Scientist: This site on an HTH arsR-type domain-containing protein mixes greasy helical patches with charged side chains and a C-terminal tail offering backbone hydrogen bonds. How does a nanobody suit all three?

The target is: MKTHTAPQKIDVDAIHKALANPLRREILGWLKNPSEHFSDQDFPLDYGVCAGKFEGRCGLSQSTVSVHLAALQRAGLVTSKRVGQWVFFKRNEAVIQAFIEHLNAEF

The starting nanobody is: QLQLVESGGGLVQAGGSLRLSCTASGSSLAMGWFRQGPGKEREFVAVISIKSGNTYYVDSVKGRFTISRDNAKNTLYLQMNSLKSEDTAVYYCAAYVIRGGFLVIYWGKGTRVTVSS

Here is the predicted structure of the unmutated complex.
Amino acid sequence: MKTHTAPQKIDVDAIHKALANPLRREILGWLKNPSEHFSDQDFPLDYGVCAGKFEGRCGLSQSTVSVHLAALQRAGLVTSKRVGQWVFFKRNEAVIQAFIEHLNAEF
Amino acid sequence: QLQLVESGGGLVQAGGSLRLSCTASGSSLAMGWFRQGPGKEREFVAVISIKSGNTYYVDSVKGRFTISRDNAKNTLYLQMNSLKSEDTAVYYCAAYVIRGGFLVIYWGKGTRVTVSS
């Protein structure tokens, strides 16, 4: 039975560009199991991971981490949610799955 | 653990051609080529799906580069024609693998391509 849901649209160029960088790939990996990597976050992990937690884990400046998170978000590989003055990031599983399907082409 | 070994890099005059090869030790979802020019980030060049054979190229190489694979030899190729000085880079073979529910990219050590003007 066919679904009536429209296919997930993806920006293949942006995704390939984002995935070329090893830190961006690590960020995506950490976000798959955030409780294993960010258990010290005071806010609930169901919001996502706060931008500042990536700085601590990477040992990189806020501006450097911000560039990488923006590249992932522009590619659609993560989503963000603002809660008060904090921004939280999650993996975008729909886009990631659509990219995997694009690489396989017709399962 | 997947191992990737590139070969075929070298010095070539602008307008010339080179063919890069990459032998893989295992299976993957897709294989591709990336490159890193002097002072630049590593950038995507081309990818081929192992199952379907479908290909995708960055715009700057379309019509000049052809990615292909010989399944019997487990070897990935990149035919590079009409080479330009901006194609000068270390070229990396890449394999896309699903591991523990993640997309993981394995890399070769790279092969250097220098295009002289």
């Amino acid at each position: 039975m066919k679904t009536h849901t429209a296919p997930q649209k993806i920006d293949v160029d942006a995704i390939h560009k984002a995935l070329a960088n090893p830190l961006r790939r690590e960020i995506l990996g950490w976000l798959k199991n955030p409780s294993e990597h960010f258990s010290d976050q005071d806010f609930p992990l169901d919001y996502g991971v706060c931008a500042g937690k990536f700085e601590g884990r990477c040992g990189l400046s806020q501006s450097t981490v911000s560039v990488h998170l923006a590249a992932l978000q522009r590619a659609g590989l993560v989503t963000s949610k603002r809660v008060g003055q904090w921004v939280f990031f999650k993996r975008n599983e729909a886009v990631i799955q659509a990219f995997i399907e694009h690489l396989n082409a017709e399962f | 653990q997947l191992q990737l070994v590139e070969s075929g890099g070298g010095l070539v005059q602008a307008g010339g051609s080179l063919r890069l090869s990459c032998t893989a030790s295992g299976s993957s979802l897709a294989m591709g080529w990336f490159r890193q020019g002097p002072g630049k980030e590593r950038e995507f060049v081309a990818v081929i799906s192992i199952k379907s054979g479908n290909t995708y190229y960055v715009d700057s190489v379309k019509g000049r580069f052809t990615i292909s694979r010989d399944n019997a030899k487990n070897t990935l190729y990149l035919q590079m024609n009409s080479l330009k000085s901006e194609d000068t880079a270390v070229y990396y073979c890449a394999a896309y693998v699903i591991r523990g529910g993640f997309l993981v990219i394995y890399w070769g050590k790279g092969t250097r391509v220098t295009v002289s003007s």

Colleague: Every structure and binding change here is computed by a model that assesses predicted interfaces, not measured. Numbering is sequential along each chain, not an antibody scheme. Initially, binder F44, V47, Y56 and Y96 surround target H16, binder L29 and A30 meet target L103, and binder E41 forms a salt bridge with target R24.

Scientist: Binder S52 rests against A105 in the target's tail. What does S52R do?

Colleague: Predicted binding is weaker. The arginine has no reliable placement, so contacts cannot explain why.

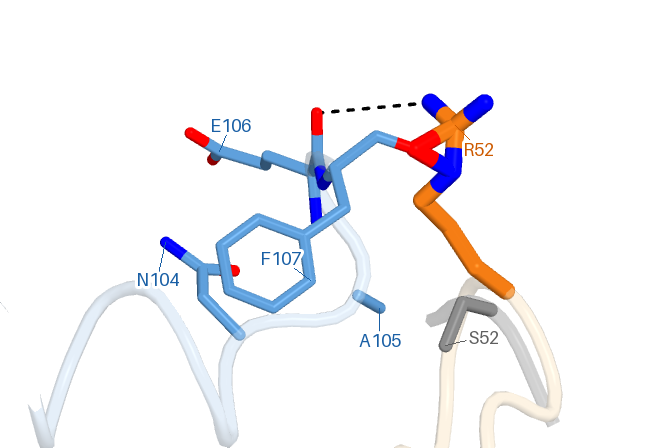
S52R is shown near target N104, A105, E106 and F107, with the old side chain gray, the new one orange and target residues blue. Throughout, dashed lines are the polar contacts of just the one model drawn; only those that persist from model to model count as bonds in the text.

Scientist: What about N54D, I98V and L103F together? The original residues touch target A105, I100 and F99, respectively.

Colleague: That mutant is predicted to bind worse, and its geometry is uncertain. Resizing two hydrophobic side chains may spoil their fit against the helix, but the added charge could also matter.

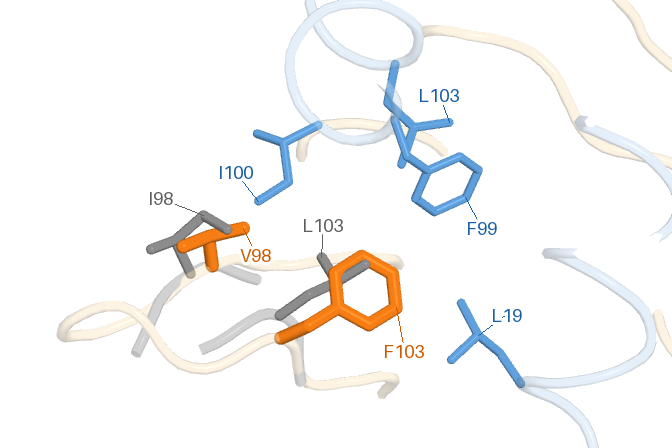
L103F and I98V appear with target L19, F99, I100 and L103.

Scientist: Take S28T, S49T and F102Y. Binder S28 has no lasting contact, S49 hydrogen-bonds to the backbone of target L103 and N104, and binder F102 lies against target G29 and K32.

Colleague: Predicted binding is much weaker. Each substitution adds only a methyl or hydroxyl group, and without a dependable structure none can be singled out.

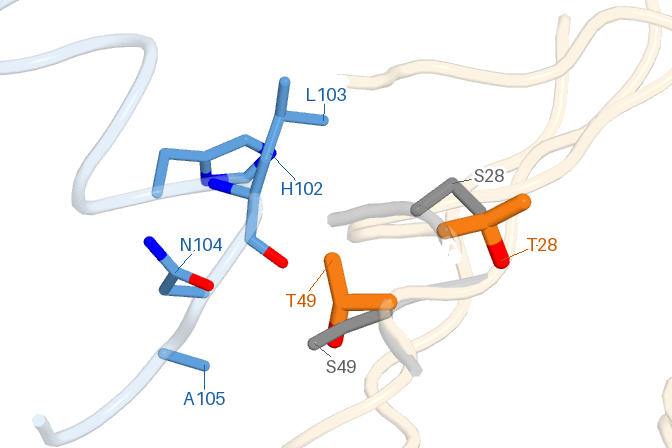
S49T and S28T are overlaid on the earlier design's pose, with target H102 through A105.

Scientist: And L29Y, S52Y and Y56M? Binder L29 contacts target L103 and N104, S52 meets target A105, and binder Y56 covers target V12 and H16.

Colleague: The combination is predicted to bind worse. Its contacts are unresolved; two new rings near the tail might be hard to accommodate, though a ring is also lost elsewhere.

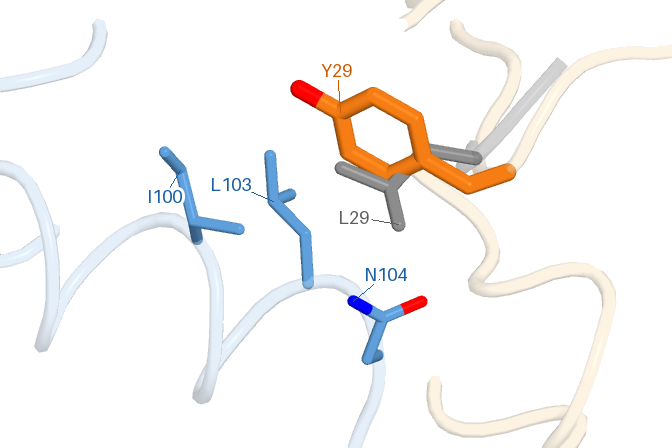
L29Y is laid onto the earlier pose beside target I100, L103 and N104.

Scientist: How do S52G, N54T and V97A fare? Binder S52 and N54 both touch target A105, while V97 has no consistent partner.

Colleague: They weaken predicted binding, and no clear arrangement emerges. Glycine adds flexibility and alanine removes bulk, so the binder's loops may be less well supported.

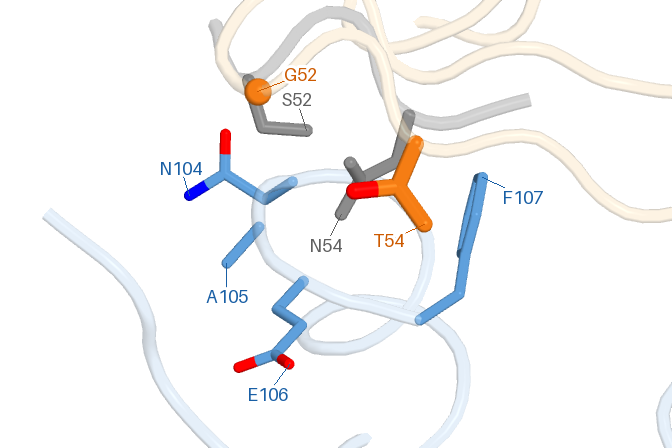
N54T and S52G are shown with target N104 through F107.

Scientist: Consider Y56K, G100A and L103I. Binder Y56 sits on target V12 and H16, G100 grazes target K32, and the binder's L103 leans on target F99.

Colleague: This mutant is predicted to bind worse. Charge, backbone freedom and side-chain branching change at once, and the uncertain structure cannot separate their effects.

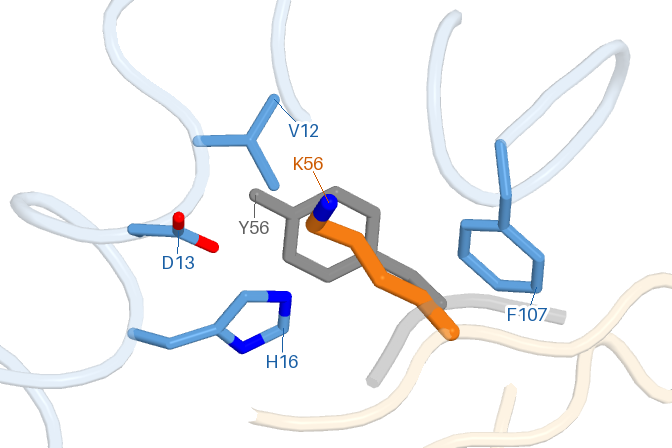
Y56K appears beside target V12, D13, H16 and F107.

Scientist: What of S49T, V97A and F102G? The serine bonds to the target backbone, the valine makes no regular contact, and the phenylalanine meets target G29 and K32.

Colleague: Predicted binding is weaker, with no trustworthy contacts to inspect. S49T and V97A have each appeared before, but never alone, so their own effects remain unknown.

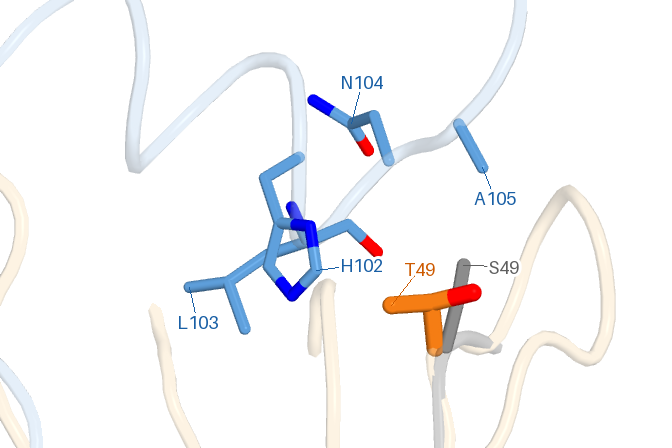
S49T is superimposed on the earlier pose near target H102 through A105.

Scientist: Suppose S52D alone puts an acid where serine touches target A105.

Colleague: It is predicted to bind worse, and the aspartate's position is unclear. Both charges have now lost ground in the starting design, which argues against a simple charge preference.

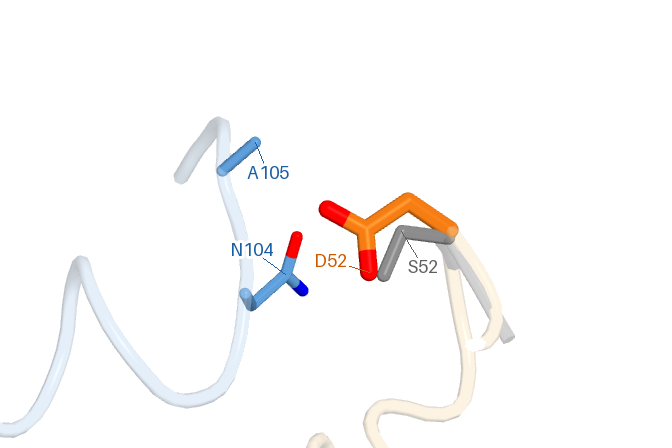
S52D is shown beside target N104 and A105.

Scientist: What happens with Y56W, G100A and L103K? These alter the ring on target V12 and H16, the glycine skimming target K32, and the leucine against target F99.

Colleague: Predicted binding falls sharply. A lysine facing a hydrophobic patch could be costly to strip of water, but that is an inference from a triple mutant with no settled structure.

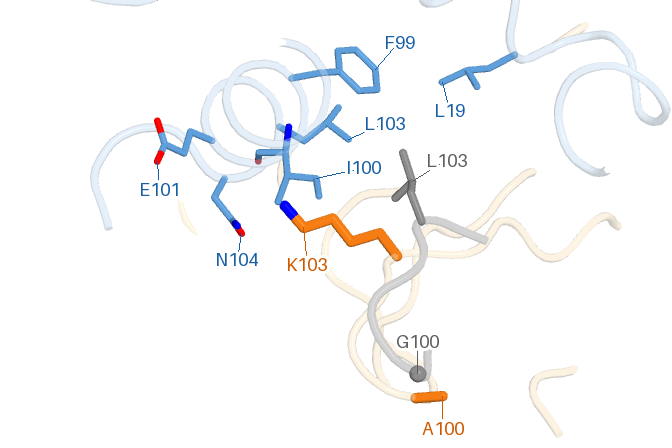
L103K and G100A are overlaid on the earlier pose, with target residues including L19, F99 and I100.

Scientist: And V47Y, S49Y and Y56R? Binder V47 and Y56 share target H16, with Y56 also reaching target V12, while binder S49 bonds to the target backbone.

Colleague: The mutant is predicted to bind far worse. Its placement is unreliable, though crowding is plausible when two small interface residues become tyrosines.

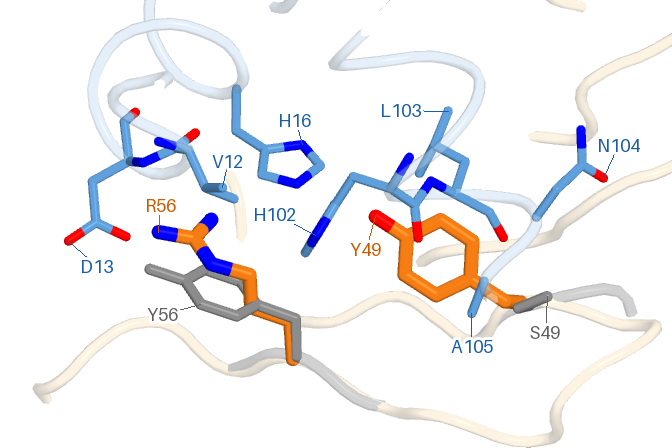
S49Y and Y56R are laid onto the earlier pose near target V12, D13, H16 and H102 through A105.

Scientist: What does F102S do alone, removing the ring that lies on target G29 and K32?

Colleague: Predicted binding is about the same. The serine hydrogen-bonds to target K32, perhaps compensating for the lost packing, so the ring seems dispensable. The starting nanobody remains the best design so far.

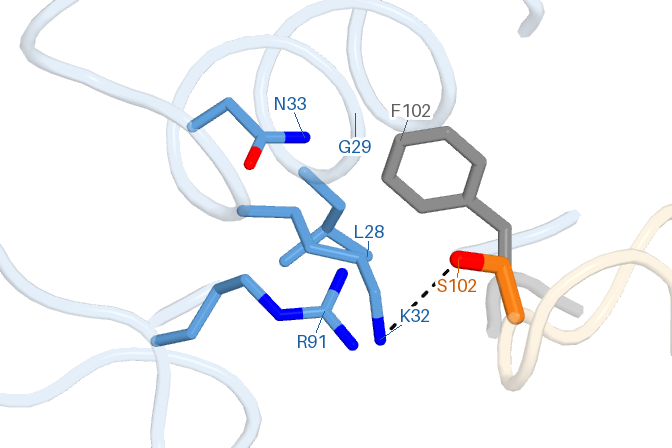
F102S appears with target L28, G29, K32, N33 and R91.

Scientist: How about S52L, replacing the serine against target A105 with a hydrophobic side chain?

Colleague: That makes predicted binding much weaker. No credible contacts are available to explain it, but a neighboring alanine evidently does not guarantee that leucine fits.

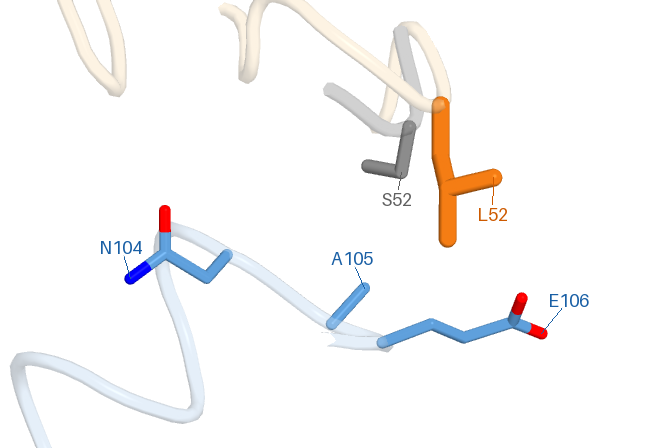
S52L is shown near target N104, A105 and E106.

Scientist: Take I98V, G100N and G101A. Binder I98 touches target I100, G100 brushes target K32, and the backbone of G101 hydrogen-bonds to that lysine.

Colleague: Predicted binding is essentially unchanged, and the substitutions are not kept. Binder V98 still meets target I100, N100 has no stable partner, and A101 loses the hydrogen bond, only grazing target K32 and R91. Binder N54 gains contact with target F107, so small gains and losses may cancel.

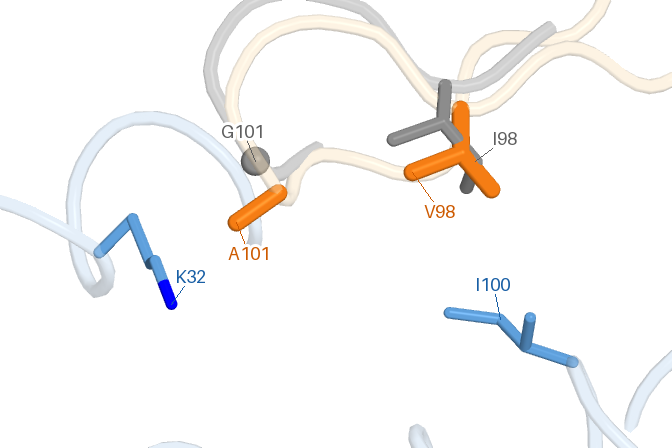
G101A and I98V appear with target K32 and I100.

Scientist: What about F102E, swapping the ring on target G29 and K32 for a carboxylate?

Colleague: It is predicted to bind better and becomes the best design so far. Binder E102 forms a salt bridge with target R91, suggesting that an acid suits this basic neighborhood. Elsewhere, binder K51 gains a salt bridge with target E106, and binder S52 stops packing against target A105, so the benefit may not be purely local.

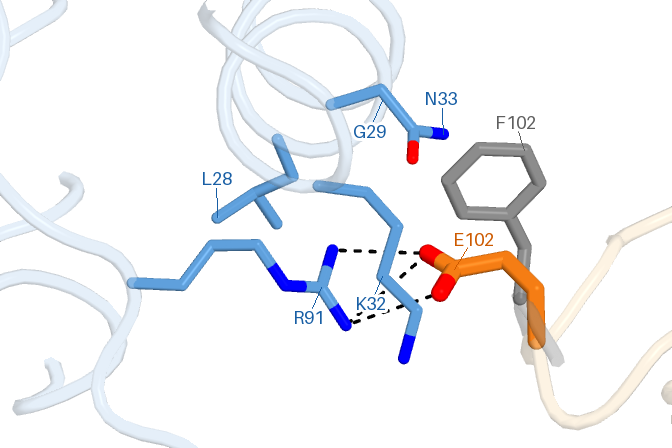
F102E is shown among target L28, G29, K32, N33 and R91.

Scientist: With E102 carried forward, what do I50T, S52R and N54S do? Here binder I50 has no persistent contact, S52 hydrogen-bonds to the backbone of target A105, and N54 rests on target F107.

Colleague: Predicted binding is far weaker than with F102E alone, and the interface is poorly defined. Changing three nearby residues might reshape the loop facing the tail.

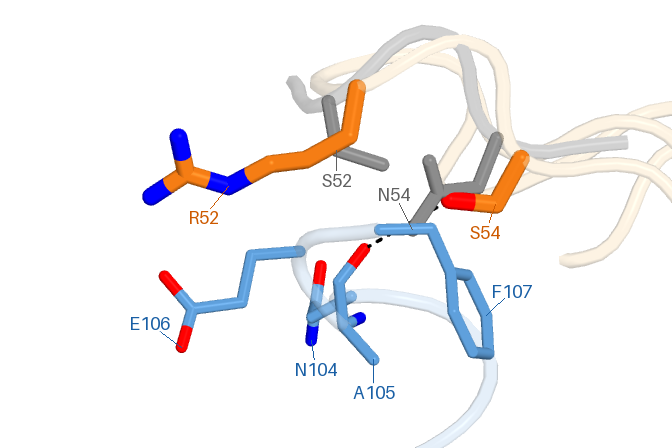
S52R and N54S appear beside target N104 through F107.

Scientist: And N54D, Y96F and I98L? In the best design so far, those positions contact target F107, L103 and I100, respectively.

Colleague: This mutant is predicted to bind much worse, leaving F102E as the only retained substitution. The new contacts are uncertain. Both mutants containing N54D fare poorly, but both also change binder I98, so the aspartate cannot take sole blame.

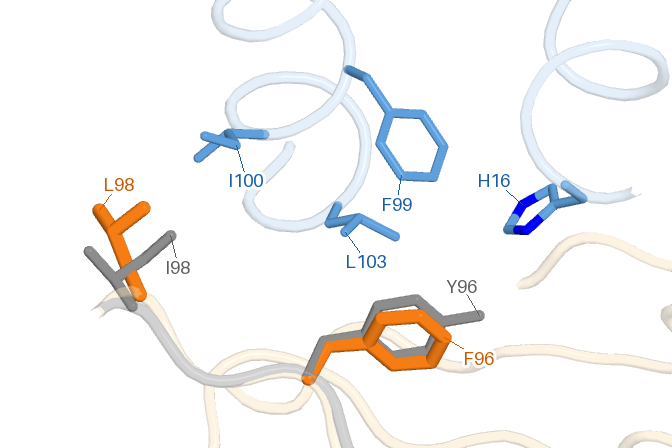
Y96F and I98L are superimposed on the earlier pose with target H16, F99, I100 and L103.

Scientist: Consider S49T, S52R and Y56S. Binder S49 and S52 hydrogen-bond to the backbones of target L103 and A105, respectively. Binder Y56 covers target V12, D13 and H16, with a hydrogen bond to D13.

Colleague: Predicted binding is much stronger, making this the best design so far. Binder R52 lies along target A105 and F107, hydrogen-bonds to target H102 and the F107 backbone, and pairs its own backbone with that of A105. Binder T49 packs against target L103, while S56 only skims the tyrosine's former partners.

Binder F44 also gains contacts with target D13 and K17, and binder K51 hydrogen-bonds to target N104. Packing is lost between binder A30 and target L103, and between binder L103 and target I100. Since S52R fares poorly in its other settings, its companions may let the interface shift so that arginine can engage the tail. No mutant isolates which change permits that.

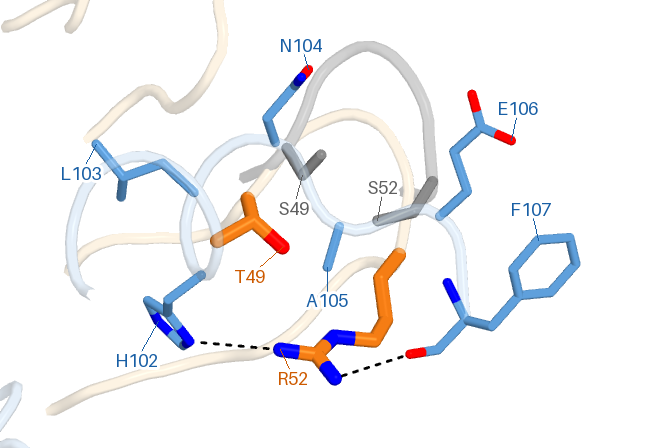
S52R and S49T are shown with target H102 through F107.

Scientist: Which design comes out best overall?

Colleague: The one carrying S49T, S52R, Y56S and F102E. Its interface is confidently modelled, and it is predicted to bind far better than the start.

Its sequence is: QLQLVESGGGLVQAGGSLRLSCTASGSSLAMGWFRQGPGKEREFVAVITIKRGNTSYVDSVKGRFTISRDNAKNTLYLQMNSLKSEDTAVYYCAAYVIRGGELVIYWGKGTRVTVSS

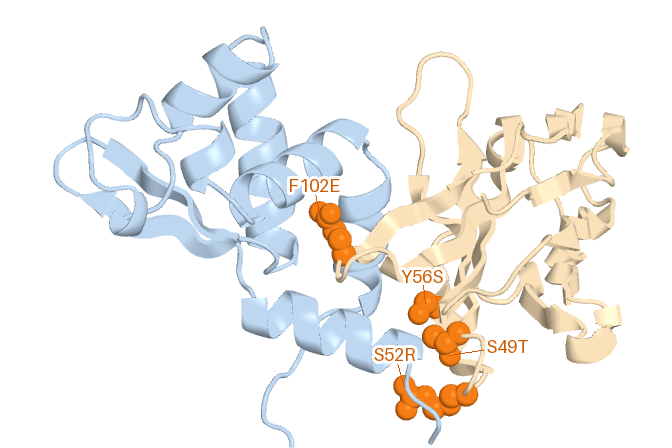
The whole final complex shows the target in pale blue and the binder in pale orange, with side chains that differ from the start as orange spheres.

Scientist: What does this target want from a binder, then?

Colleague: The predictions favor hydrophobic and aromatic side chains over the helices. Binder F44, V47 and Y96 surround target H16, with Y96 supplying a hydrogen bond. Binder L29, Y96, I98 and L103 cover the patch formed by target F99, I100 and L103. Binder F34 meets target A20, and binder I105 and W107 lie against target R25. None of these is varied alone, so their importance is inferred from contacts.

Around that core, the predictions favor polar partners: binder E41 for target R24, the binder's G101 backbone for target K32, and binder K51 for target N104 and E106. Arginine at binder 52 holds the tail, but is favored only in the design that also has T49, S56 and E102. Glutamate is the preferred residue among those tried at binder 102, although its salt bridge to target R91 does not persist in the final interface.

The predictions discourage changing binder 52 alone, especially to leucine. They also disfavor the combinations that put tyrosines at binder 47 and 49 or lysine at binder 103. Above all, they favor choosing the residues that face the tail together with their neighbors.